# Antibody Fv design against a Planococcaceae NAD(P)-binding domain-containing protein

Target sequence: MTKKQMGVIGLGVMGMNLALNIESKGYSVAVYDYWTDRTDEFSNKEAKDKNIHGTYSIEDLVDSLEVPRKILLMVKAGETTDTVIQSLVPHLQQ

Starting Fv, numbered sequentially along each chain: VH: EVQLQESGPSLVKPSQTLSLTCSVTGDSITSRRSSWIRKFPGNKLEYMGYISFSGDAHYHPSLKSRISITRDTSKNQYYLQLNSVTTEDTATYYCASGSQRVWGAGTTVTVSS VL: DIVLTQSPATLSVTPGDSVSLSCRASQSVIEALHWYQQKSHESPRLLIKYATIQLSGIPSRFSGSGSGTDFTLSINSVETEDFGMYFCQQNFSAVFTFGGGTKLEIK

Predicted complex (target, then binder):
């Protein structure tokens, strides 16, 4: 599997548009939302035939990225952000 | 309307490979994630793994060494292989689509000498 | 693995009663928690997704609440068709897990 250059976590309207914009600039993107329905919809619609790879866990997102990993968090601030960061840290230390 | 149906043997001997087929009608398997879930005696459910839109499979770590999930898009089917089964693999096996909104009826597999 | 603990294990009620079923996660799953019903000899049926979102076709007496680690499925005015097993499931971690279930039975 070809590693992707950028990661985007959170596929609300802003996260989705950010992922599409990054890809339009010539970068490959891996995406994830804990609402996996959003990842499914995005992958099957707006991201179809683009260099955007949908993932269904934080571990799979990190494993899809080249090192050094660049990840943009487009999630609600506060507890959600903290939880997402806490689940990222173990996989990034590798 | 999407429908899923499991098929395969109801009895498998220990150390053999369990092979199941999920046949899908009403939608393409390339439009949805496709998963296998099993229910043990005693009503414990285990998510075994899935195959993504692109055909990449993902597995429960405890099964990773002996499970395979594959598909044939021309037949609109996806498959479960579970190697080296033991009596602890006796369960009802379900295929499910999407975020587990649609389930097959289940097929009971007994692993016994 | 994220462990989901459901309580009570069995809930005995009379039709018309209102009940609450608990699911507690060993670590935060944010809102990635889903509720299933399984009646005898049937496949599981998804009732509530993402803690609070009722699927179309599910009776309005079913509702979900909670986030993080503590989640509740509520059934307002239980009907005879509601008796059976209820499972919570999380898909936040790579390893999707189910709770042990709550049996809803007639008193």
């Amino acid at each position: 599997m070809t590693k992707k250059q950028m990661g985007v976590i959170g596929l609300g309207v802003m996260g989705m548009n950010l992922a599409l914009n990054i890809e339009s600039k010539g970068y490959s993107v891996a995406v994830y939302d804990y609402w996996t329905d959003r990842t499914d919809e995005f992958s099957n619609k707006e991201a179809k035939d683009k260099n955007i790879h949908g993932t269904y866990s934080i571990e799979d997102l990190v494993d899809s990225l080249e090192v050094p990993r660049k990840i943009l968090l487009m999630v609600k601030a506060g507890e959600t952000t903290d939880t997402v960061i806490q689940s990222l840290v173990p996989h990034l230390q590798q | 309307e999407v429908q899923l149906q499991e098929s395969g043997p109801s009895l498998v001997k220990p150390s053999q490979t369990l092979s199941l087929t999920c046949s899908v009608t009403g939608d393409s398997i390339t439009s949805r994630r496709s998963s296998w879930i099993r229910k043990f005696p005693g009503n414990k459910l285990e998510y075994m793994g899935y195959i993504s839109f692109s055909g990449d499979a993902h597995y429960h770590p405890s099964l990773k060494s002996r499970i395979s999930i594959t598909r044939d898009t021309s037949k609109n089917q996806y498959y479960l292989q579970l190697n080296s089964v033991t009596t602890e693999d006796t369960a009802t096996y379900y295929c499910a689509s999407g975020s587990q909104r649609v389930w097959g009826a289940g097929t009971t597999v007994t692993v016994s000498s | 693995d994220i462990v989901l603990t459901q309580s009570p294990a069995t809930l005995s009620v009379t039709p018309g009663d209102s009940v609450s079923l608990s699911c507690r996660a060993s670590q935060s799953v944010i809102e990635a928690l889903h509720w299933y019903q399984q009646k005898s000899h049937e496949s599981p049926r998804l009732l509530i997704k993402y803690a609070t979102i009722q699927l179309s076709g599910i009776p309005s007496r079913f509702s979900g609440s909670g986030s993080g680690t503590d989640f509740t499925l509520s059934i307002n005015s239980v009907e005879t068709e509601d008796f059976g097993m209820y499972f919570c499931q999380q898909n936040f971690s790579a390893v999707f897990t189910f709770g042990g279930g709550t049996k809803l039975e007639i008193k």

The structures and binding changes described here were all computed, not measured.

## CDR-L3 and the neighboring heavy-chain loops

The first variant was L:S93D + L:A94G (H: and L: mark the antibody's heavy and light chains; unprefixed residues are the target's). In CDR-L3, L:Ser93 had grazed Ser57 and L:Ala94 had packed on Glu59. The pair was predicted to boost binding and became the best design so far. L:Asp93 packed on Ile58 and hydrogen-bonded to its backbone, while L:Gly94 made a backbone-to-backbone hydrogen bond with Tyr56. Losing the methyl group may have let the loop approach the target's main chain.

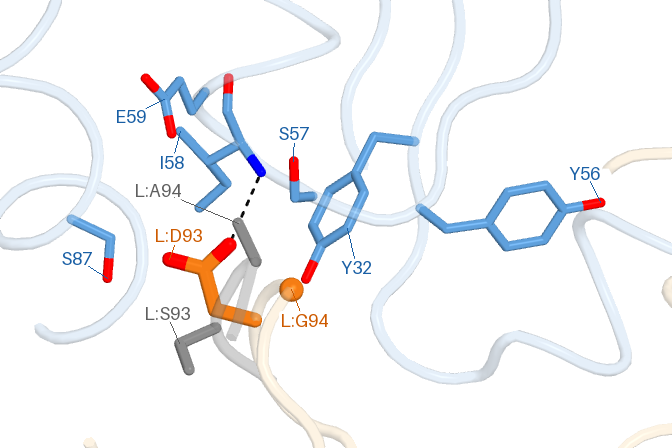
L:S93D + L:A94G near Tyr56, Ser57, Ile58 and Glu59, with old side chains gray, new ones orange and target residues blue. Throughout, dashed lines are the polar contacts of just the one model drawn; the description keeps to bonds found in a majority of the models.

H:R101Y + L:F96N replaced a CDR-H3 salt bridge to Asp37 and a faint CDR-L3 contact with Tyr56. Predicted binding was about unchanged, and the pair was not kept. Both new residues only brushed those partners, and H:Arg33 lost its salt bridge to Asp40. New hydrogen bonds from H:Ser31 and H:Tyr50 may have compensated.

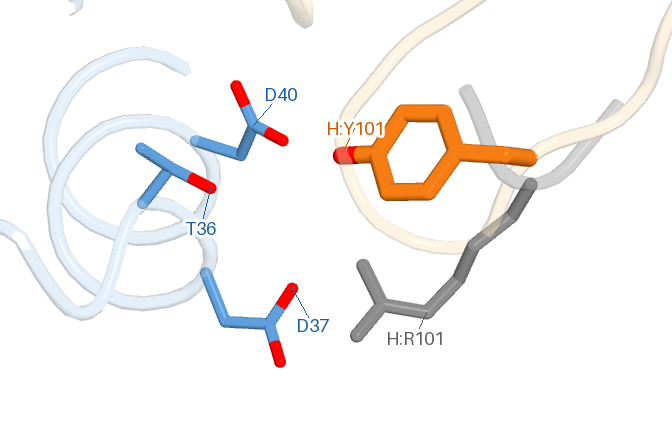
H:R101Y near Thr36, Asp37 and Asp40, with the old binder laid onto the new pose.

Next came L:F92N + L:D93F. L:Phe92 had packed on Tyr34 and Thr83, with a backbone hydrogen bond to Tyr32, and L:Asp93 had held Ile58. This was a poorer predicted binder and was dropped. L:Asn92 hydrogen-bonded to Tyr32 but lost the packing, while L:Phe93 lay against Ile58, Thr83 and Ser87. Moving the ring along by one position apparently did not make up for the lost Tyr34 contact and Ile58 hydrogen bond.

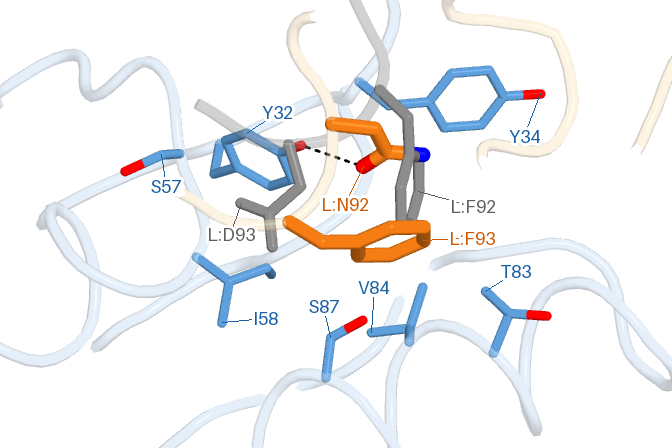
L:F92N + L:D93F near Tyr32, Tyr34, Ile58, Thr83 and Ser87.

In H:S52T + L:F96Y, the CDR-H2 serine had lacked a steady contact and the phenylalanine had only skimmed Tyr56. The calculation favored this variant, and it was carried forward. H:Thr52 packed on Tyr56, plausibly through its added methyl group, and H:Phe53 gained contact with Asn44. L:Tyr96 touched Thr36 and Tyr56 only lightly, though either replacement could have contributed.

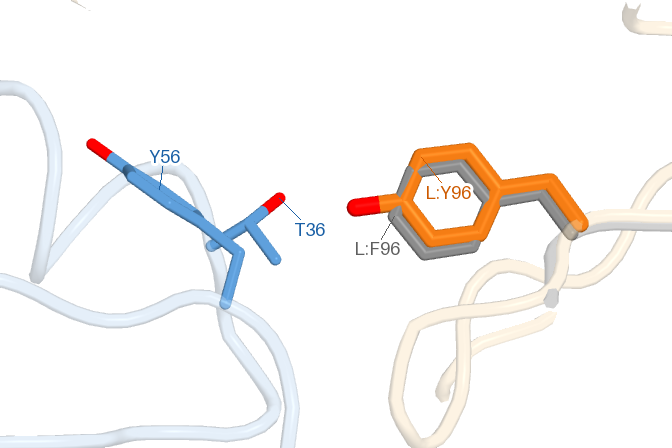
L:F96Y beside Thr36 and Tyr56.

H:R33K + L:Y96N changed that lightly touching tyrosine and a CDR-H1 arginine that had hydrogen-bonded to Thr36, formed a salt bridge with Asp40 and packed on Tyr56. The variant was predicted to bind more weakly and was set aside. H:Lys33 kept only the packing, L:Asn96 had no steady contact, and L:Glu31 lost its hold on Tyr34 and Trp35. Despite its matching charge, lysine may lack the reach and broad hydrogen-bonding head needed here.

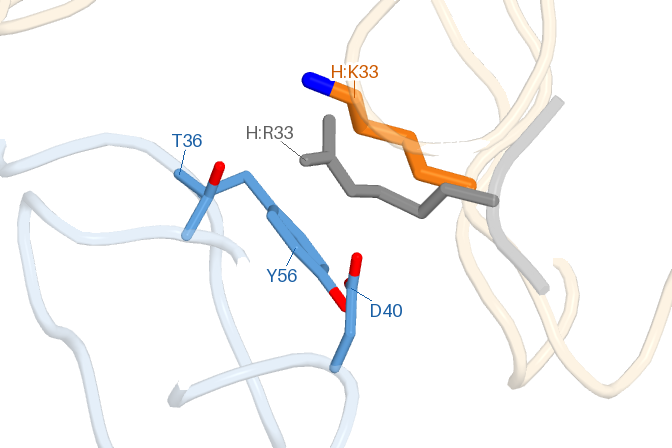
H:R33K near Thr36, Asp40 and Tyr56.

## The Tyr34–Trp35 loop and the Tyr56–Asp60 stretch

H:H58Y + L:A32V + L:D93N altered a CDR-H2 histidine resting on Asp60, a CDR-L1 alanine just reaching Tyr34, and the aspartate on Ile58. Expected to be a stronger binder, it became the best design so far. H:Tyr58 added a hydrogen bond to Asp60, and L:Val32 packed on Tyr34. L:Asn93 kept the Ile58 contacts and bonded through its backbone to Tyr32. Fuller packing and less negative charge near an acidic surface could both have helped.

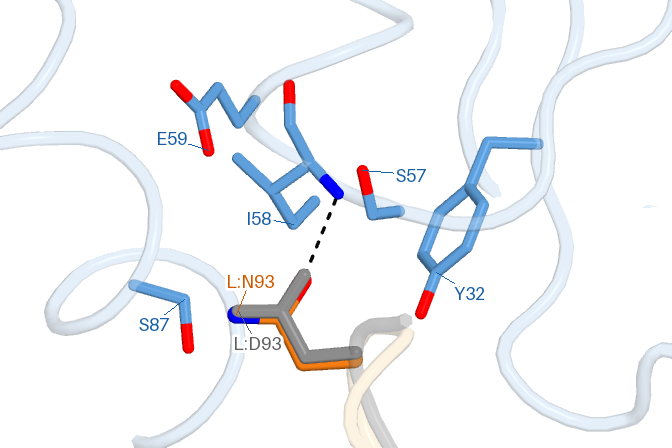
L:D93N near Tyr32, Ser57, Ile58 and Glu59.

L:I53E + L:N93D replaced a CDR-L2 isoleucine lying on Trp35 and the asparagine bonded to Tyr32 and Ile58. The pair was predicted to diminish binding and was not adopted. L:Glu53 still lay on Trp35, and L:Asp93 held Ile58 and packed on Ser57, but the Tyr32 bond disappeared, as did L:Glu31's contacts with Tyr34. Added carboxylates probably suited neither the indole ring nor the acidic surroundings.

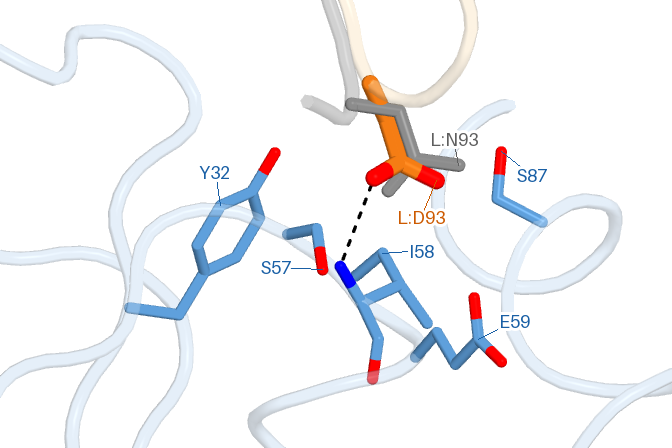
L:N93D near Tyr32, Ser57, Ile58 and Glu59.

L:V32M + L:N93V exchanged the valine on Tyr34 and that same hydrogen-bonding asparagine. The result was a better predicted binder, and both replacements were kept. The longer, flexible L:Met32 spanned Tyr34 and Trp35, whereas L:Val93 had no steady contact. H:Tyr50 gained hydrogen bonds to Asp60 and the Tyr56 backbone, although H:Tyr58 lost its bond to Asp60. Wider coverage of the aromatic pair is a plausible reason, and the bonds at L:93 appeared dispensable.

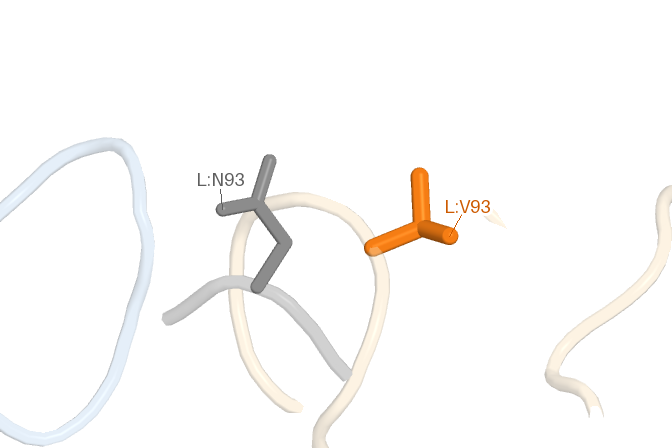
L:N93V, with the old binder laid onto the new pose and no target residue close enough to draw.

H:R33L + H:Y50T replaced the arginine paired with Asp40 and the CDR-H2 tyrosine bonded to Tyr56 and Asp60. The calculation strongly disfavored the variant, and it was discarded. No reliable binding pose emerged, so new contacts could not be assigned. Both original residues had packed on Tyr56, and shortening them together may have removed a central support.

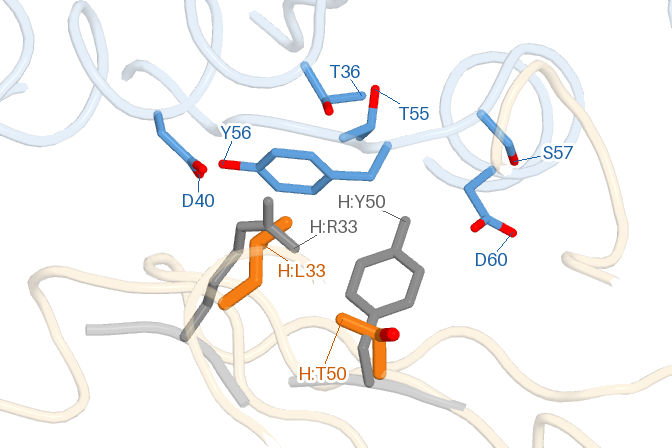
H:R33L + H:Y50T near Asp40, Tyr56 and Asp60, with the variant laid onto the earlier design's pose.

In L:E31D + L:V93D, the CDR-L1 glutamate had packed on Trp35 and the valine had lacked a steady partner. This variant was expected to be a much weaker binder and was dropped. L:Asp31 hydrogen-bonded to Trp35 and L:Asp93 to the Ile58 backbone, but H:Tyr50 lost its bonds to Tyr56 and Asp60. The contacts only partly explain so large a fall; extra negative charge near Glu59 may have contributed.

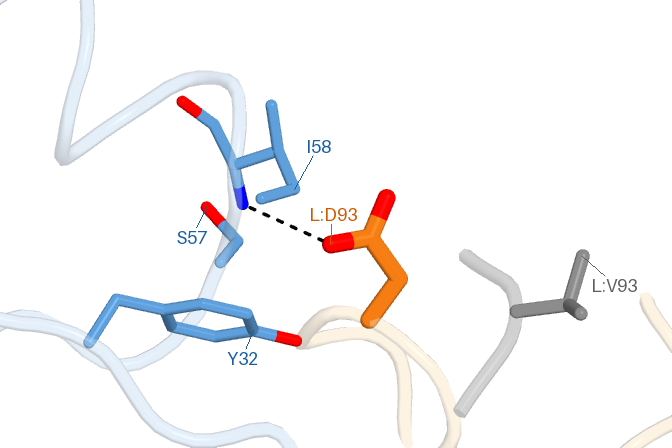
L:V93D near Tyr32, Ser57 and Ile58, with the old binder laid onto the new pose.

## The margins of the interface

H:R32G + L:V29I + L:G94A changed two residues without steady target contacts and the glycine that brushed Ser57 and Glu59. It was predicted to bind far more weakly and was not retained. H:Gly32 and L:Ile29 stayed clear of the target, L:Ala94 packed on Glu59, and H:Tyr58 left Ser64. These small changes offered no clear explanation, though loop shape may have shifted.

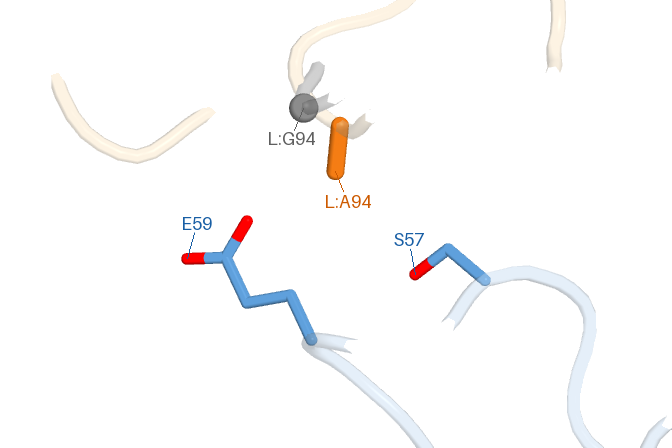
L:G94A beside Ser57 and Glu59.

H:Q100G + L:N91Q involved a CDR-H3 glutamine with no steady partner and a CDR-L3 asparagine at the edge of Thr36. The pair was predicted to diminish binding sharply and was set aside. H:Gly100 made no steady contact either, L:Gln91 grazed Tyr34 and Thr36, and L:Tyr96 gained packing on Tyr56. The contacts did not account for the outcome.

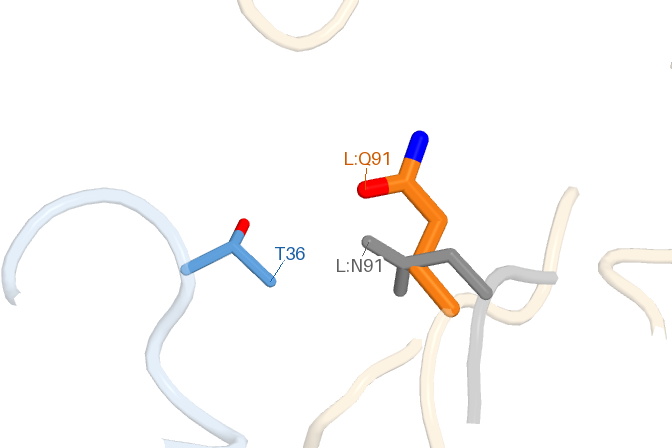
L:N91Q beside Thr36.

## Around Tyr56 and the Thr36–Asn44 helix

H:Y50L + L:E31I replaced the tyrosine bonded to Tyr56 and Asp60 and the glutamate on Trp35. Predicted binding held roughly steady, so the best design so far stood. H:Leu50 still packed on Tyr56 without those hydrogen bonds, and L:Ile31 packed on Trp35. Nonpolar contact may suffice at both sites, unless a gain at one masked a loss at the other.

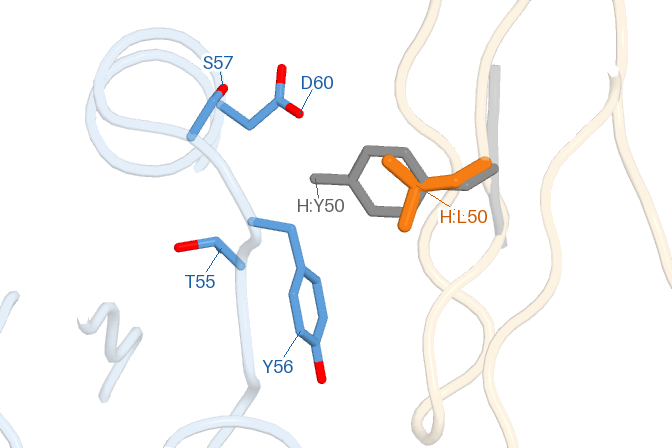
H:Y50L near Tyr56 and Asp60.

H:R33I + L:Y50E replaced the arginine on Asp40 and Tyr56, along with a CDR-L2 tyrosine that had packed on Trp35 and Asp37 and hydrogen-bonded to Thr36 and Asp37. It was a far poorer predicted binder and was discarded. The pose shifted: H:Ile33 lay on Thr36, Asp37 and Asp40, L:Glu50 formed a salt bridge with Arg38, and H:Tyr50 left Tyr56. The new ion pair apparently could not offset losing the original anchors.

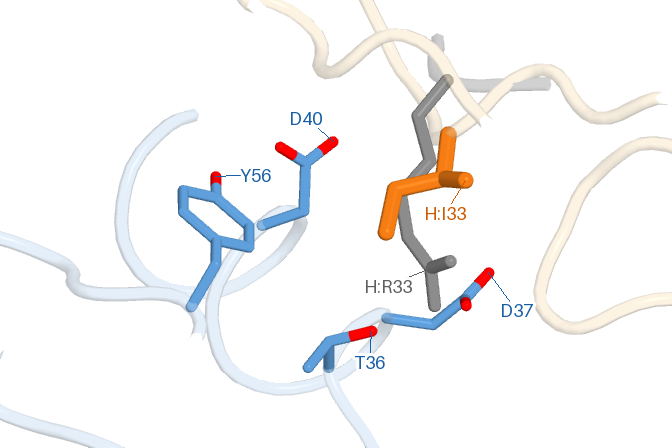
H:R33I near Thr36, Asp37, Asp40 and Tyr56, with the old binder laid onto the new pose.

In H:S31Y + L:I30V, the CDR-H1 serine had skimmed Asn44 and Lys48, and the CDR-L1 isoleucine had packed on Tyr34. The variant was heavily disfavored by the calculation and went no further. H:Tyr31 gained no firmer contact, L:Val30 only brushed Thr83, and L:Tyr50 lost a hydrogen bond to Asp37. Uncovering Tyr34 is one likely cost, though the added ring cannot be ruled out.

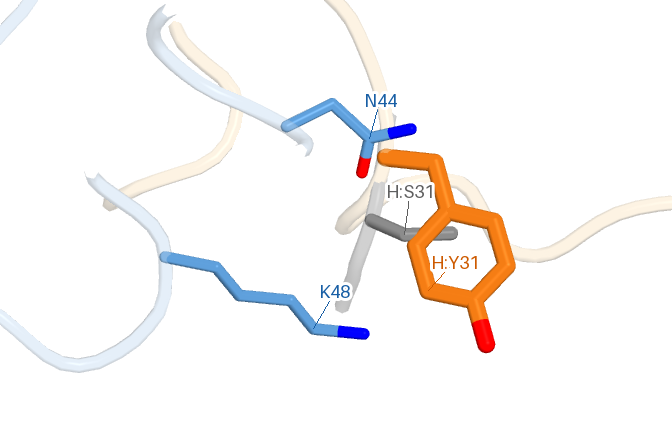
H:S31Y beside Asn44 and Lys48.

H:F53V + L:G94A changed the CDR-H2 ring lying across Asp40, Ser43 and Asn44, and the glycine near Ser57 and Glu59. The pair was predicted to bind much more weakly and was dropped. H:Val53 reached only Ser43, and H:Arg33 lost its salt bridge to Asp40, while L:Ala94 packed on Glu59 and bonded to it through the backbone. Valine was probably too small to cover the helix, but L:G94A had also accompanied an earlier large predicted loss.

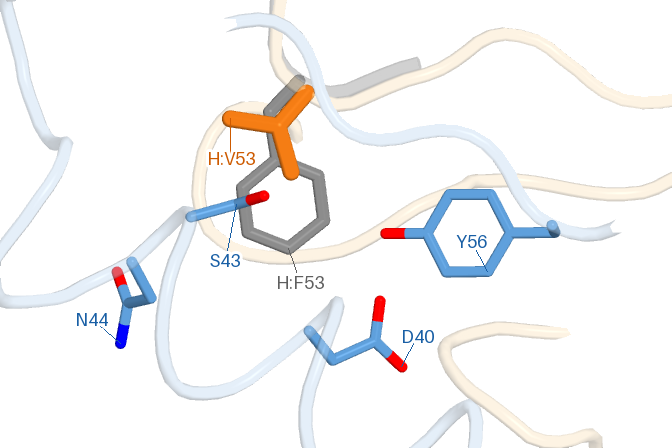
H:F53V near Asp40, Ser43 and Asn44.

H:S31G + L:K49N replaced the serine bordering Asn44 and Lys48 and a framework lysine that formed a salt bridge with Asp37. The calculation showed little difference, and neither replacement was kept. H:Gly31 just touched Asn44, and L:Asn49 just touched Asp37. The salt bridge may have been redundant, since H:Arg101 also paired with Asp37 in the best design so far.

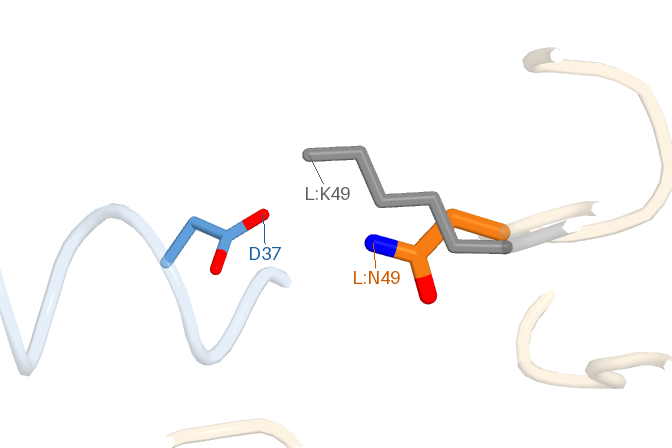
L:K49N beside Asp37.

## The whole interface

The best design overall came from the L:V32M + L:N93V variant and differed from the start by H:S52T + H:H58Y + L:A32M + L:S93V + L:A94G + L:F96Y. It was predicted to bind far more tightly than the starting Fv, with a confidently modelled interface.

Final sequence: VH: EVQLQESGPSLVKPSQTLSLTCSVTGDSITSRRSSWIRKFPGNKLEYMGYITFSGDAYYHPSLKSRISITRDTSKNQYYLQLNSVTTEDTATYYCASGSQRVWGAGTTVTVSS VL: DIVLTQSPATLSVTPGDSVSLSCRASQSVIEMLHWYQQKSHESPRLLIKYATIQLSGIPSRFSGSGSGTDFTLSINSVETEDFGMYFCQQNFVGVYTFGGGTKLEIK

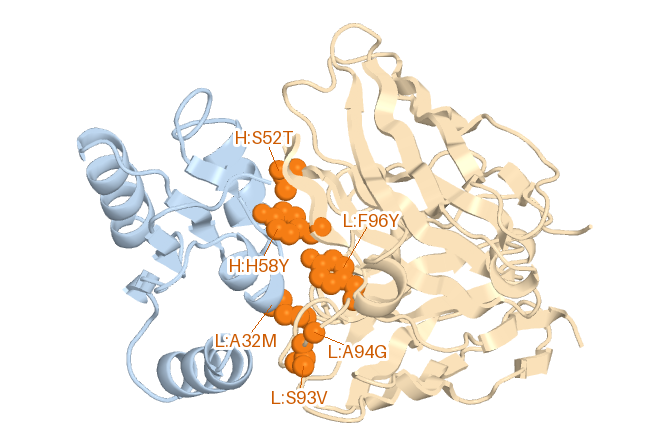
The final complex, with the target pale blue, the binder pale orange and side chains that differ from the start as orange spheres.

Every variant combined replacements, so preferences at single positions remain inferences. The predictions favored covering Tyr34 and Trp35 with nonpolar or aromatic side chains: L:Ile30, L:Met32, L:Tyr50, L:Ile53 and L:Phe92. Around Tyr56 they favored H:Thr52, L:Tyr96 and a bulky residue at H:50, either tyrosine or possibly leucine, with H:Tyr58 against nearby Asp60.

On the acidic helix, the calculation favored arginine at H:33 for Asp40, since every variant replacing it was a poorer predicted binder, and a large ring at H:53. Either salt bridge to Asp37 appeared expendable, but removing both was not tried. In CDR-L3, glycine at L:94 and a neutral residue at L:93 were preferred, although aspartate there had been part of an early gain.

The predictions argued against shrinking the side chains at H:33, H:53, L:30 and L:92, and against putting glutamate at L:50 or L:53. They also urged caution with loop residues such as H:Arg32, H:Gln100, L:Val29 and L:Asn91, which had little or no target contact but whose replacement accompanied large predicted losses.